User: The target is 7,8-dihydroneopterin aldolase, a folate-pathway enzyme, from Bacteroidota. Where does my 74-residue minibinder sit on it?

Target: MSLIAIEGMQFYAHHGYYKEEQVLGGKYTVDIYMNVEVNEASLTDNLEKTINYEEVYKITKAEMEQRSKLIEHVCVRIAQRVKNNFTQIQSLKVRVSKFQPPLKGNVERVFFETEL

Starting binder: EILEFFEELLEELFDPSEREEAEEIFEEIIEEFPANSNINDVREALAERTDDDEGFRLMLLLYQYYQEEKLLNQ

Computed backbone of the complex, before any changes:
């Protein structure tokens, strides 16, 4: 079992429960970790047999551009779509982080993370 | 220009009696904290000057938008 990951995908997006969040937007990151078996690409140097992280990014970007009230919802949408598009994935973990949430306390970020 | 955008949002989100105070607070904030300020300093200042969670959220989010816009225009 091997790990493929794309970390720190940065987005400015308009997710949030509050109207002001939806209008003004905020900063987010998405991290994706994919467990795959040792694949033919690793053994044969064949790009077509590996997970193309450019395609993972494109899927992630598309889902981040579709506003959700809850980061939980967009996180699950990303996980489902990535899992469905790459049959090599045995399991995956997706984390969506919202930076500088509008709280009076000094909180750098909140996140939701889901597996599969 | 940022103040004009703020005023439009206030009309949508606050009763008229609350708007003047909110505008005064935000004007003080953007004068006191130039765009390269630490966001936590701005957050603390807003928290001390506002009792209203909606006003706090709006002003903090608007200040963050202002910071991001300054970065994009460099």
């Amino acid at each position: 079992m091997s790990l493929i990951a794309i970390e720190g995908m940065q987005f400015y997006a308009h997710h949030g429960y509050y109207k002001e969040e939806q209008v003004l937007g905020g900063k987010y990151t998405v991290d994706i970790y994919m467990n795959v078996e040792v694949n033919e690409a690793s053994l044969t140097d064949n790009l077509e047999k590996t997970i193309n992280y450019e395609e993972v990014y494109k899927i992630t970007k598309a889902e981040m551009e579709q506003r959700s009230k809850l980061i939980e919802h967009v996180c699950v949408r990303i996980a489902q779509r990535v899992k469905n598009n790459f049959t090599q994935i045995q399991s995956l973990k997706v984390r969506v982080s919202k930076f500088q949430p509008p709280l009076k306390g000094n909180v750098e970020r909140v996140f939701f993370e889901t597996e599969l | 220009e940022i103040l004009e955008f703020f005023e439009e949002l206030l009309e949508e989100l606050f009763d008229p009696s609350e708007r003047e105070e909110a505008e005064e607070i935000f004007e003080e904030i953007i004068e006191e904290f130039p765009a390269n300020s630490n966001i936590n300093d701005v957050r603390e200042a807003l928290a001390e000057r506002t009792d209203d969670d909606e006003g706090f959220r709006l002003m903090l989010l608007l200040y963050q938008y202002y910071q991001e816009e300054k970065l994009l225009n460099q």

Expert: It spans two main target patches: Y18 to K27, where charged residues flank hydrophobic L24, and the loop from Q100 to V107. Binder helix 1 meets the first, helix 3 meets the loop, and helix 4 bridges both. All structures and binding changes here are computed, with no experimental confirmation.

User: What does N40Q+F56N do as a first step?

Expert: It gives a predicted loss. On helix 3, Q40 still meets target N106. On helix 4, F56 lay against target L103 and K104, whereas N56 reaches only K104, suggesting that a small polar group covers this loop poorly.

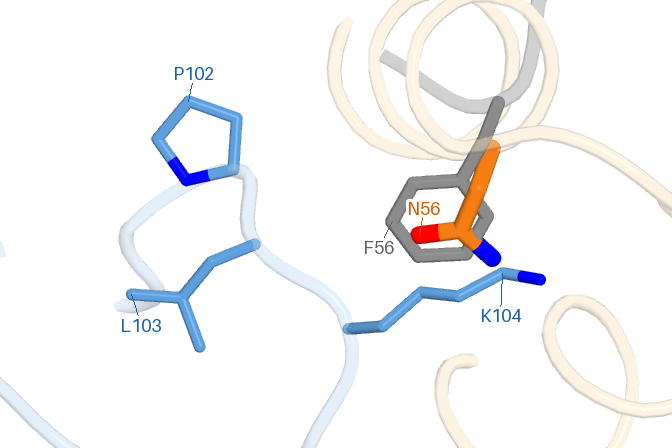
F56N beside target P102, L103 and K104, with the old side chain gray, the new one orange and target residues blue. The close-ups each come from a single predicted structure, whose polar contacts are dashed; only those that persist from model to model count as bonds in the text.

User: And N40D+R57A?

Expert: Predicted binding is weaker than the start's, and the variant cannot be placed reliably. Helix 4's R57 touched target Y18 and P102 and formed a salt bridge with E20. Alanine probably cannot replace that, though D40 may contribute.

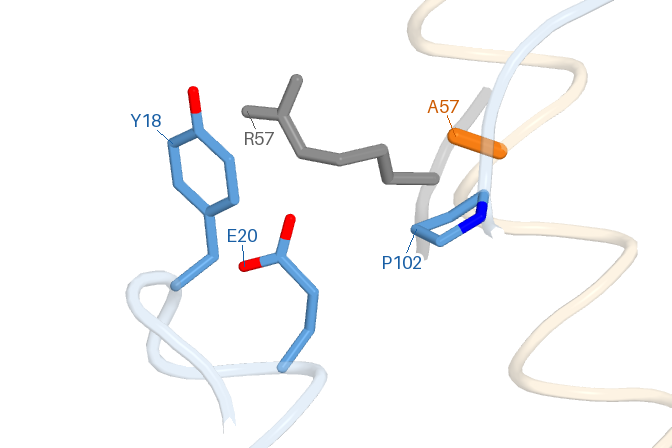
R57A near target Y18, E20 and P102.

User: What about F56I+R57V?

Expert: A large predicted loss follows, with no dependable structure. Both shorter, beta-branched residues may reach the target poorly and destabilize helix 4.

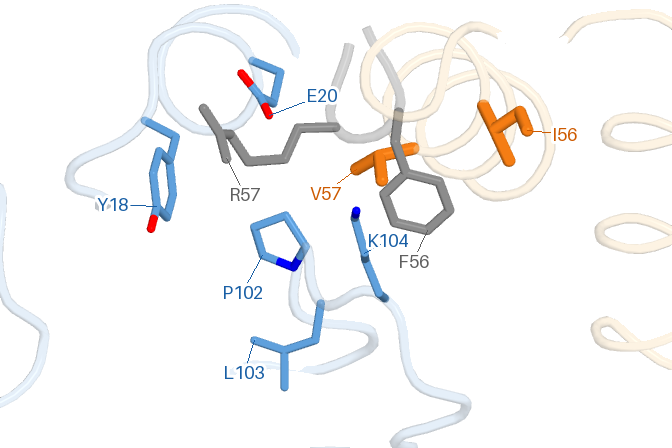
F56I+R57V with target Y18, E20 and P102 to K104.

User: How does F5L+L61R fare?

Expert: It is expected to be a weaker binder. Helix 1's L5 keeps contact with target L24. Helix 4's L61 nestled among target E20, E21, L24 and P102; arginine hydrogen-bonds to the G25 backbone but leaves E21 and P102, perhaps fitting less snugly.

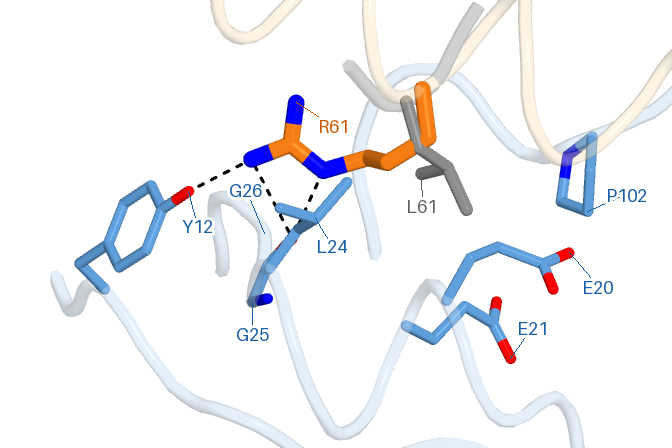
L61R among target E20, E21, L24, G25 and P102.

User: And F56S+L61M?

Expert: Predicted binding is much weaker. The binder's placement is uncertain, but serine plausibly gives up the ring's coverage of target L103 and K104. Methionine's share cannot be separated.

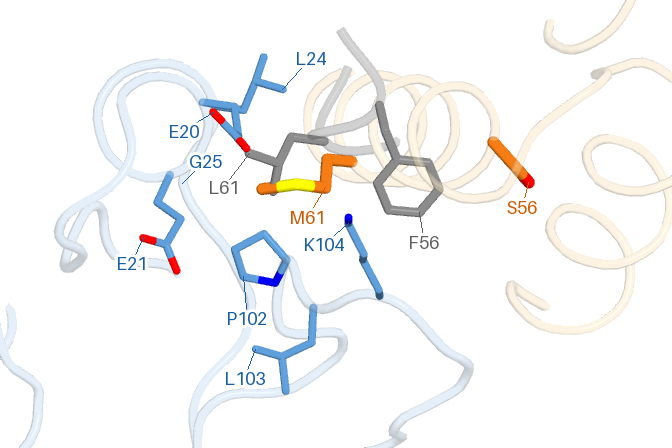
F56S+L61M near target E20, L24 and P102 to K104.

User: What happens with R43E+T50D?

Expert: This step brings a large predicted loss and no trustworthy arrangement. Helix 3's R43 hydrogen-bonded to target Q100, N106 and the backbone of P101 and L103, while binder loop residue T50 only grazed target K104. Glutamate cannot donate those bonds, a likely cause.

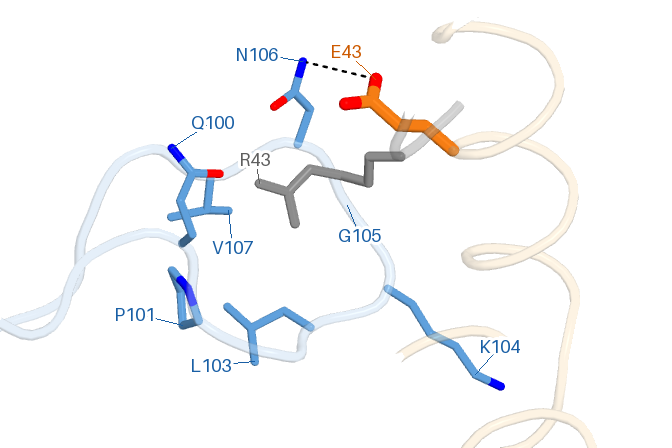
R43E beside the target loop from Q100 to V107.

User: And R57M+L58Q?

Expert: Predicted binding is essentially unchanged, so the start remains the best design so far. M57 keeps contact with target Y18, E20 and P102 without the salt bridge. Neighboring Q58 hydrogen-bonds to target E20, which leucine hardly reached, and may compensate.

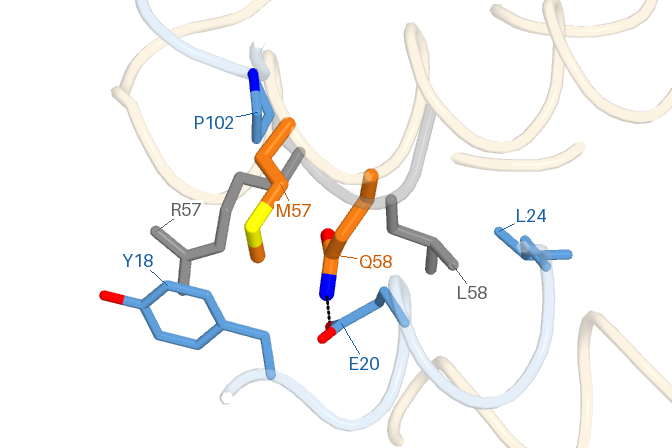
R57M+L58Q with target Y18, E20, L24 and P102.

User: What does L13F+E68Y do?

Expert: It yields a predicted gain and becomes the best design so far. On helix 1, F13 rests against target K19 and E20, which leucine only brushed. On helix 4, Y68 keeps target Y12 but gives up the K27 salt bridge. Added aromatic surface may outweigh that, though neither swap is tested alone.

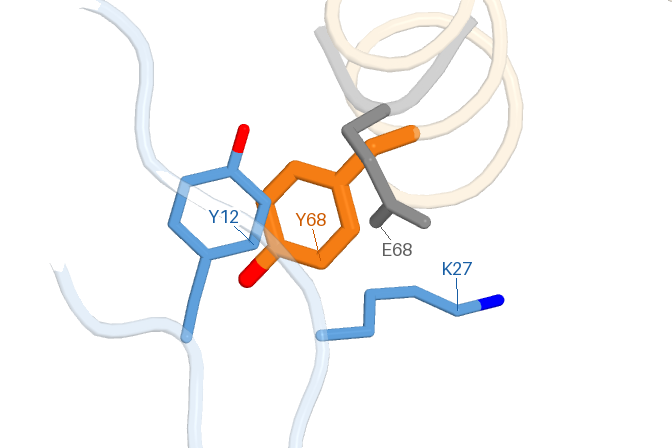
E68Y near target Y12 and K27.

User: Building on that, F13D+R57Y?

Expert: Predicted binding is weaker. D13 loses steady contact, possibly repelled by target E20. Y57 trades target Y18 and the E20 salt bridge for contact with P101 and a hydrogen bond to E21.

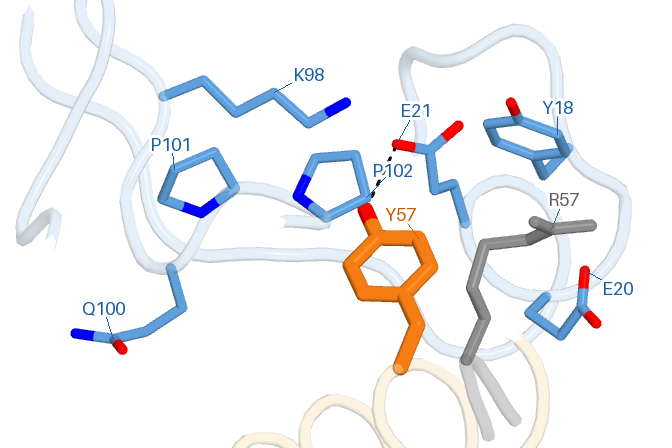
R57Y among target Y18, E20, E21, P101 and P102.

User: How about L9Y+E44R?

Expert: That is a predicted loss. Helix 1's Y9 makes fuller contact than leucine, against target E20 and L24, while helix 3's position 44 stays marginal. However, binder R43 loses its hold on target K104 and N106, which may cost more.

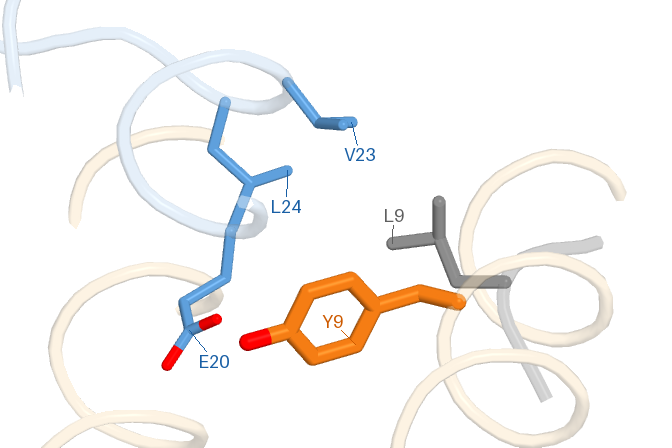
L9Y beside target E20, V23 and L24.

User: And F5Y+E54S?

Expert: It is expected to be a much weaker binder, with no reliable placement. F5 leaned on target L24, where a hydroxyl might be awkward. Yet removing helix 4's E54 should ease repulsion from target E20, so the contacts do not readily explain the size.

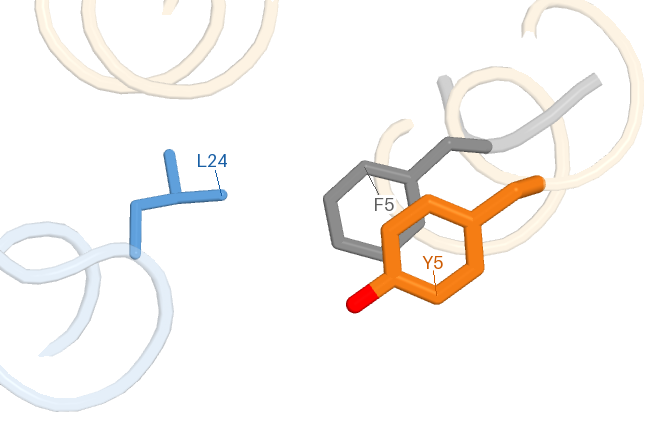
F5Y near target L24, with the variant overlaid on the earlier design's pose.

User: What about F13D+R57L?

Expert: The predicted loss is large, and the geometry is unresolved. Both original residues touched target E20, so adding a negative charge while removing a positive one probably suits this patch badly.

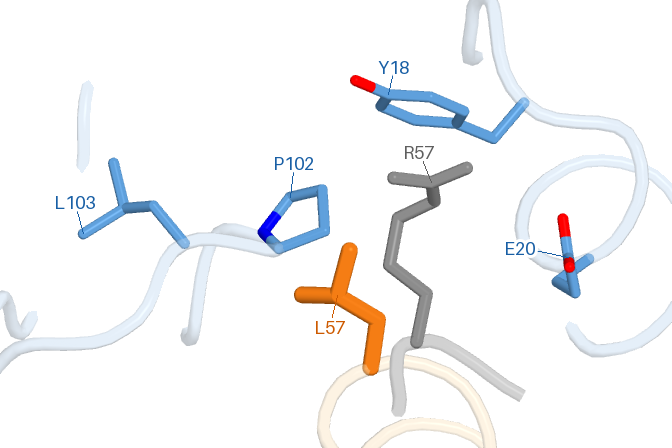
R57L with target Y18, E20, P102 and L103.

User: And E44N+L60F?

Expert: Predicted binding is stronger, making this the best design so far. Helix 4's L60 touched target P102; F60 also covers Q100, plausibly because a broad ring suits this proline-containing loop. N44 stays peripheral. Binder R43 and T50 gain hydrogen bonds to target V107 and K104 respectively, while binder D53 loses its K104 salt bridge. The credit belongs to the pair.

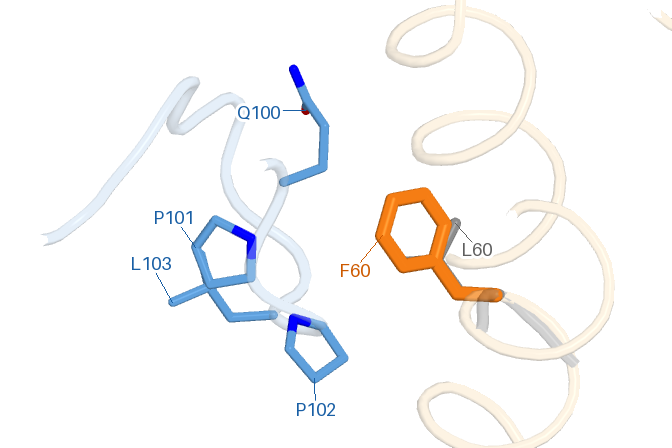
L60F beside target Q100 to L103.

User: From there, L58A+L61R?

Expert: This gives a large predicted loss. Position 58 remains marginal, R61 again loses target E21 and P102, and binder R57 lies less closely against target E20. Both steps containing L61R suggest that a long, charged residue fits poorly here.

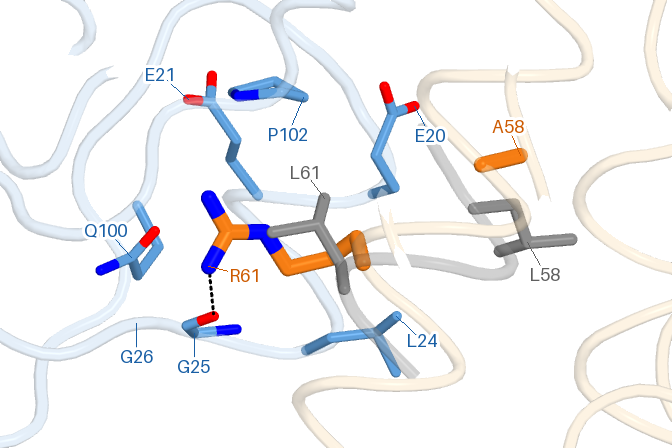
L58A+L61R among target E20, E21, L24 and P102.

User: What does E54K+Y65K do?

Expert: It is expected to be a stronger binder and is carried forward. On helix 4, K65 only skims target Y12, which tyrosine rested against, while binder Y68 gains contact with target K27. K54 scarcely touches target E20, but the reversed charge may attract it from a distance. Direct contacts explain little here.

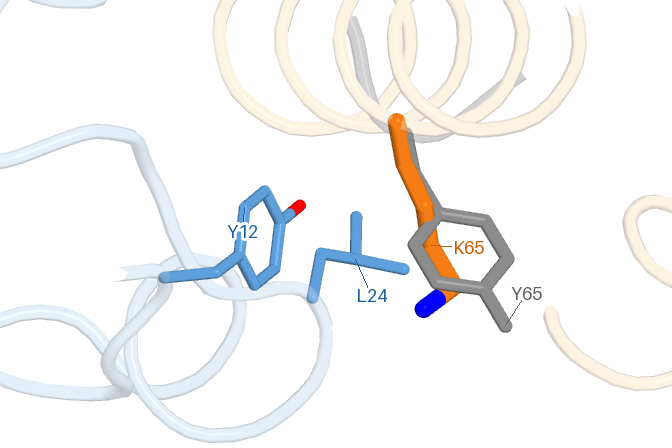
Y65K near target Y12 and L24.

User: And L9V+A47K?

Expert: Predicted binding is weaker. V9 hardly reaches target L24. Helix 3's K47 touches target K104 as alanine did, but brings like charges together. Binder T50 loses its hydrogen bond there, which may matter, although binder D53 regains its salt bridge.

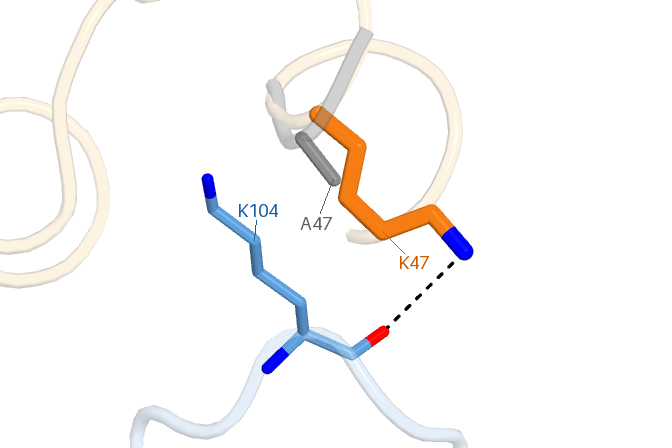
A47K beside target K104.

User: How about L9V+E23I?

Expert: The result is a predicted loss. V9 now settles against target L24, which leucine only grazed, and binder position 23, on helix 2, has no stable target contact either way. The contacts leave this unexplained.

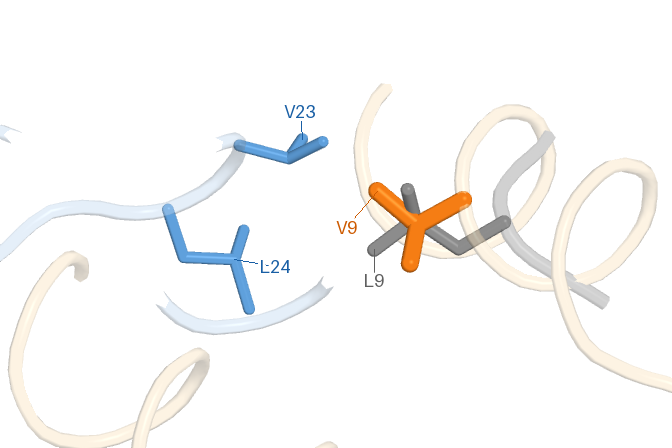
L9V near target V23 and L24.

User: Which design comes out best overall?

Expert: The one carrying L13F+E44N+E54K+L60F+Y65K+E68Y, whose predicted binding is much stronger than the start's, with a confidently modelled interface.

Final binder: EILEFFEELLEEFFDPSEREEAEEIFEEIIEEFPANSNINDVRNALAERTDDDKGFRLMFLLYQKYQYEKLLNQ

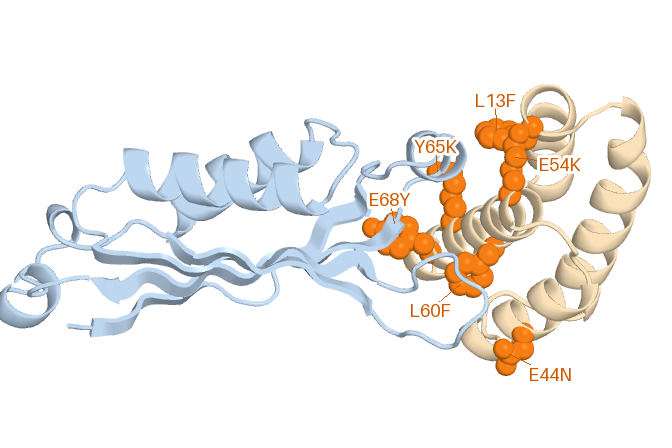
The whole final complex, with the target pale blue, the binder pale orange and side chains changed from the start as orange spheres.

User: So what does this target want from a binder?

Expert: At the target loop, the predictions favor binder R43 donating hydrogen bonds to the backbone, with aromatic F56 and F60 covering target Q100 and P102 to K104. At the other patch, they favor binder F5 and L61 against target L24, F13 against target K19 and E20, and Y68 against target Y12 and K27.

Binder position 57 seems to need a long, flexible side chain: arginine, or methionine when accompanied by Q58. Around the rim, binder N44, K54 and K65 accompany predicted gains.

The predictions disfavor acidic residues at binder positions 13 and 43, smaller replacements for F56, short or branched residues at 57, and arginine at 61. Because every swap comes paired with another, these single-position preferences remain inferences.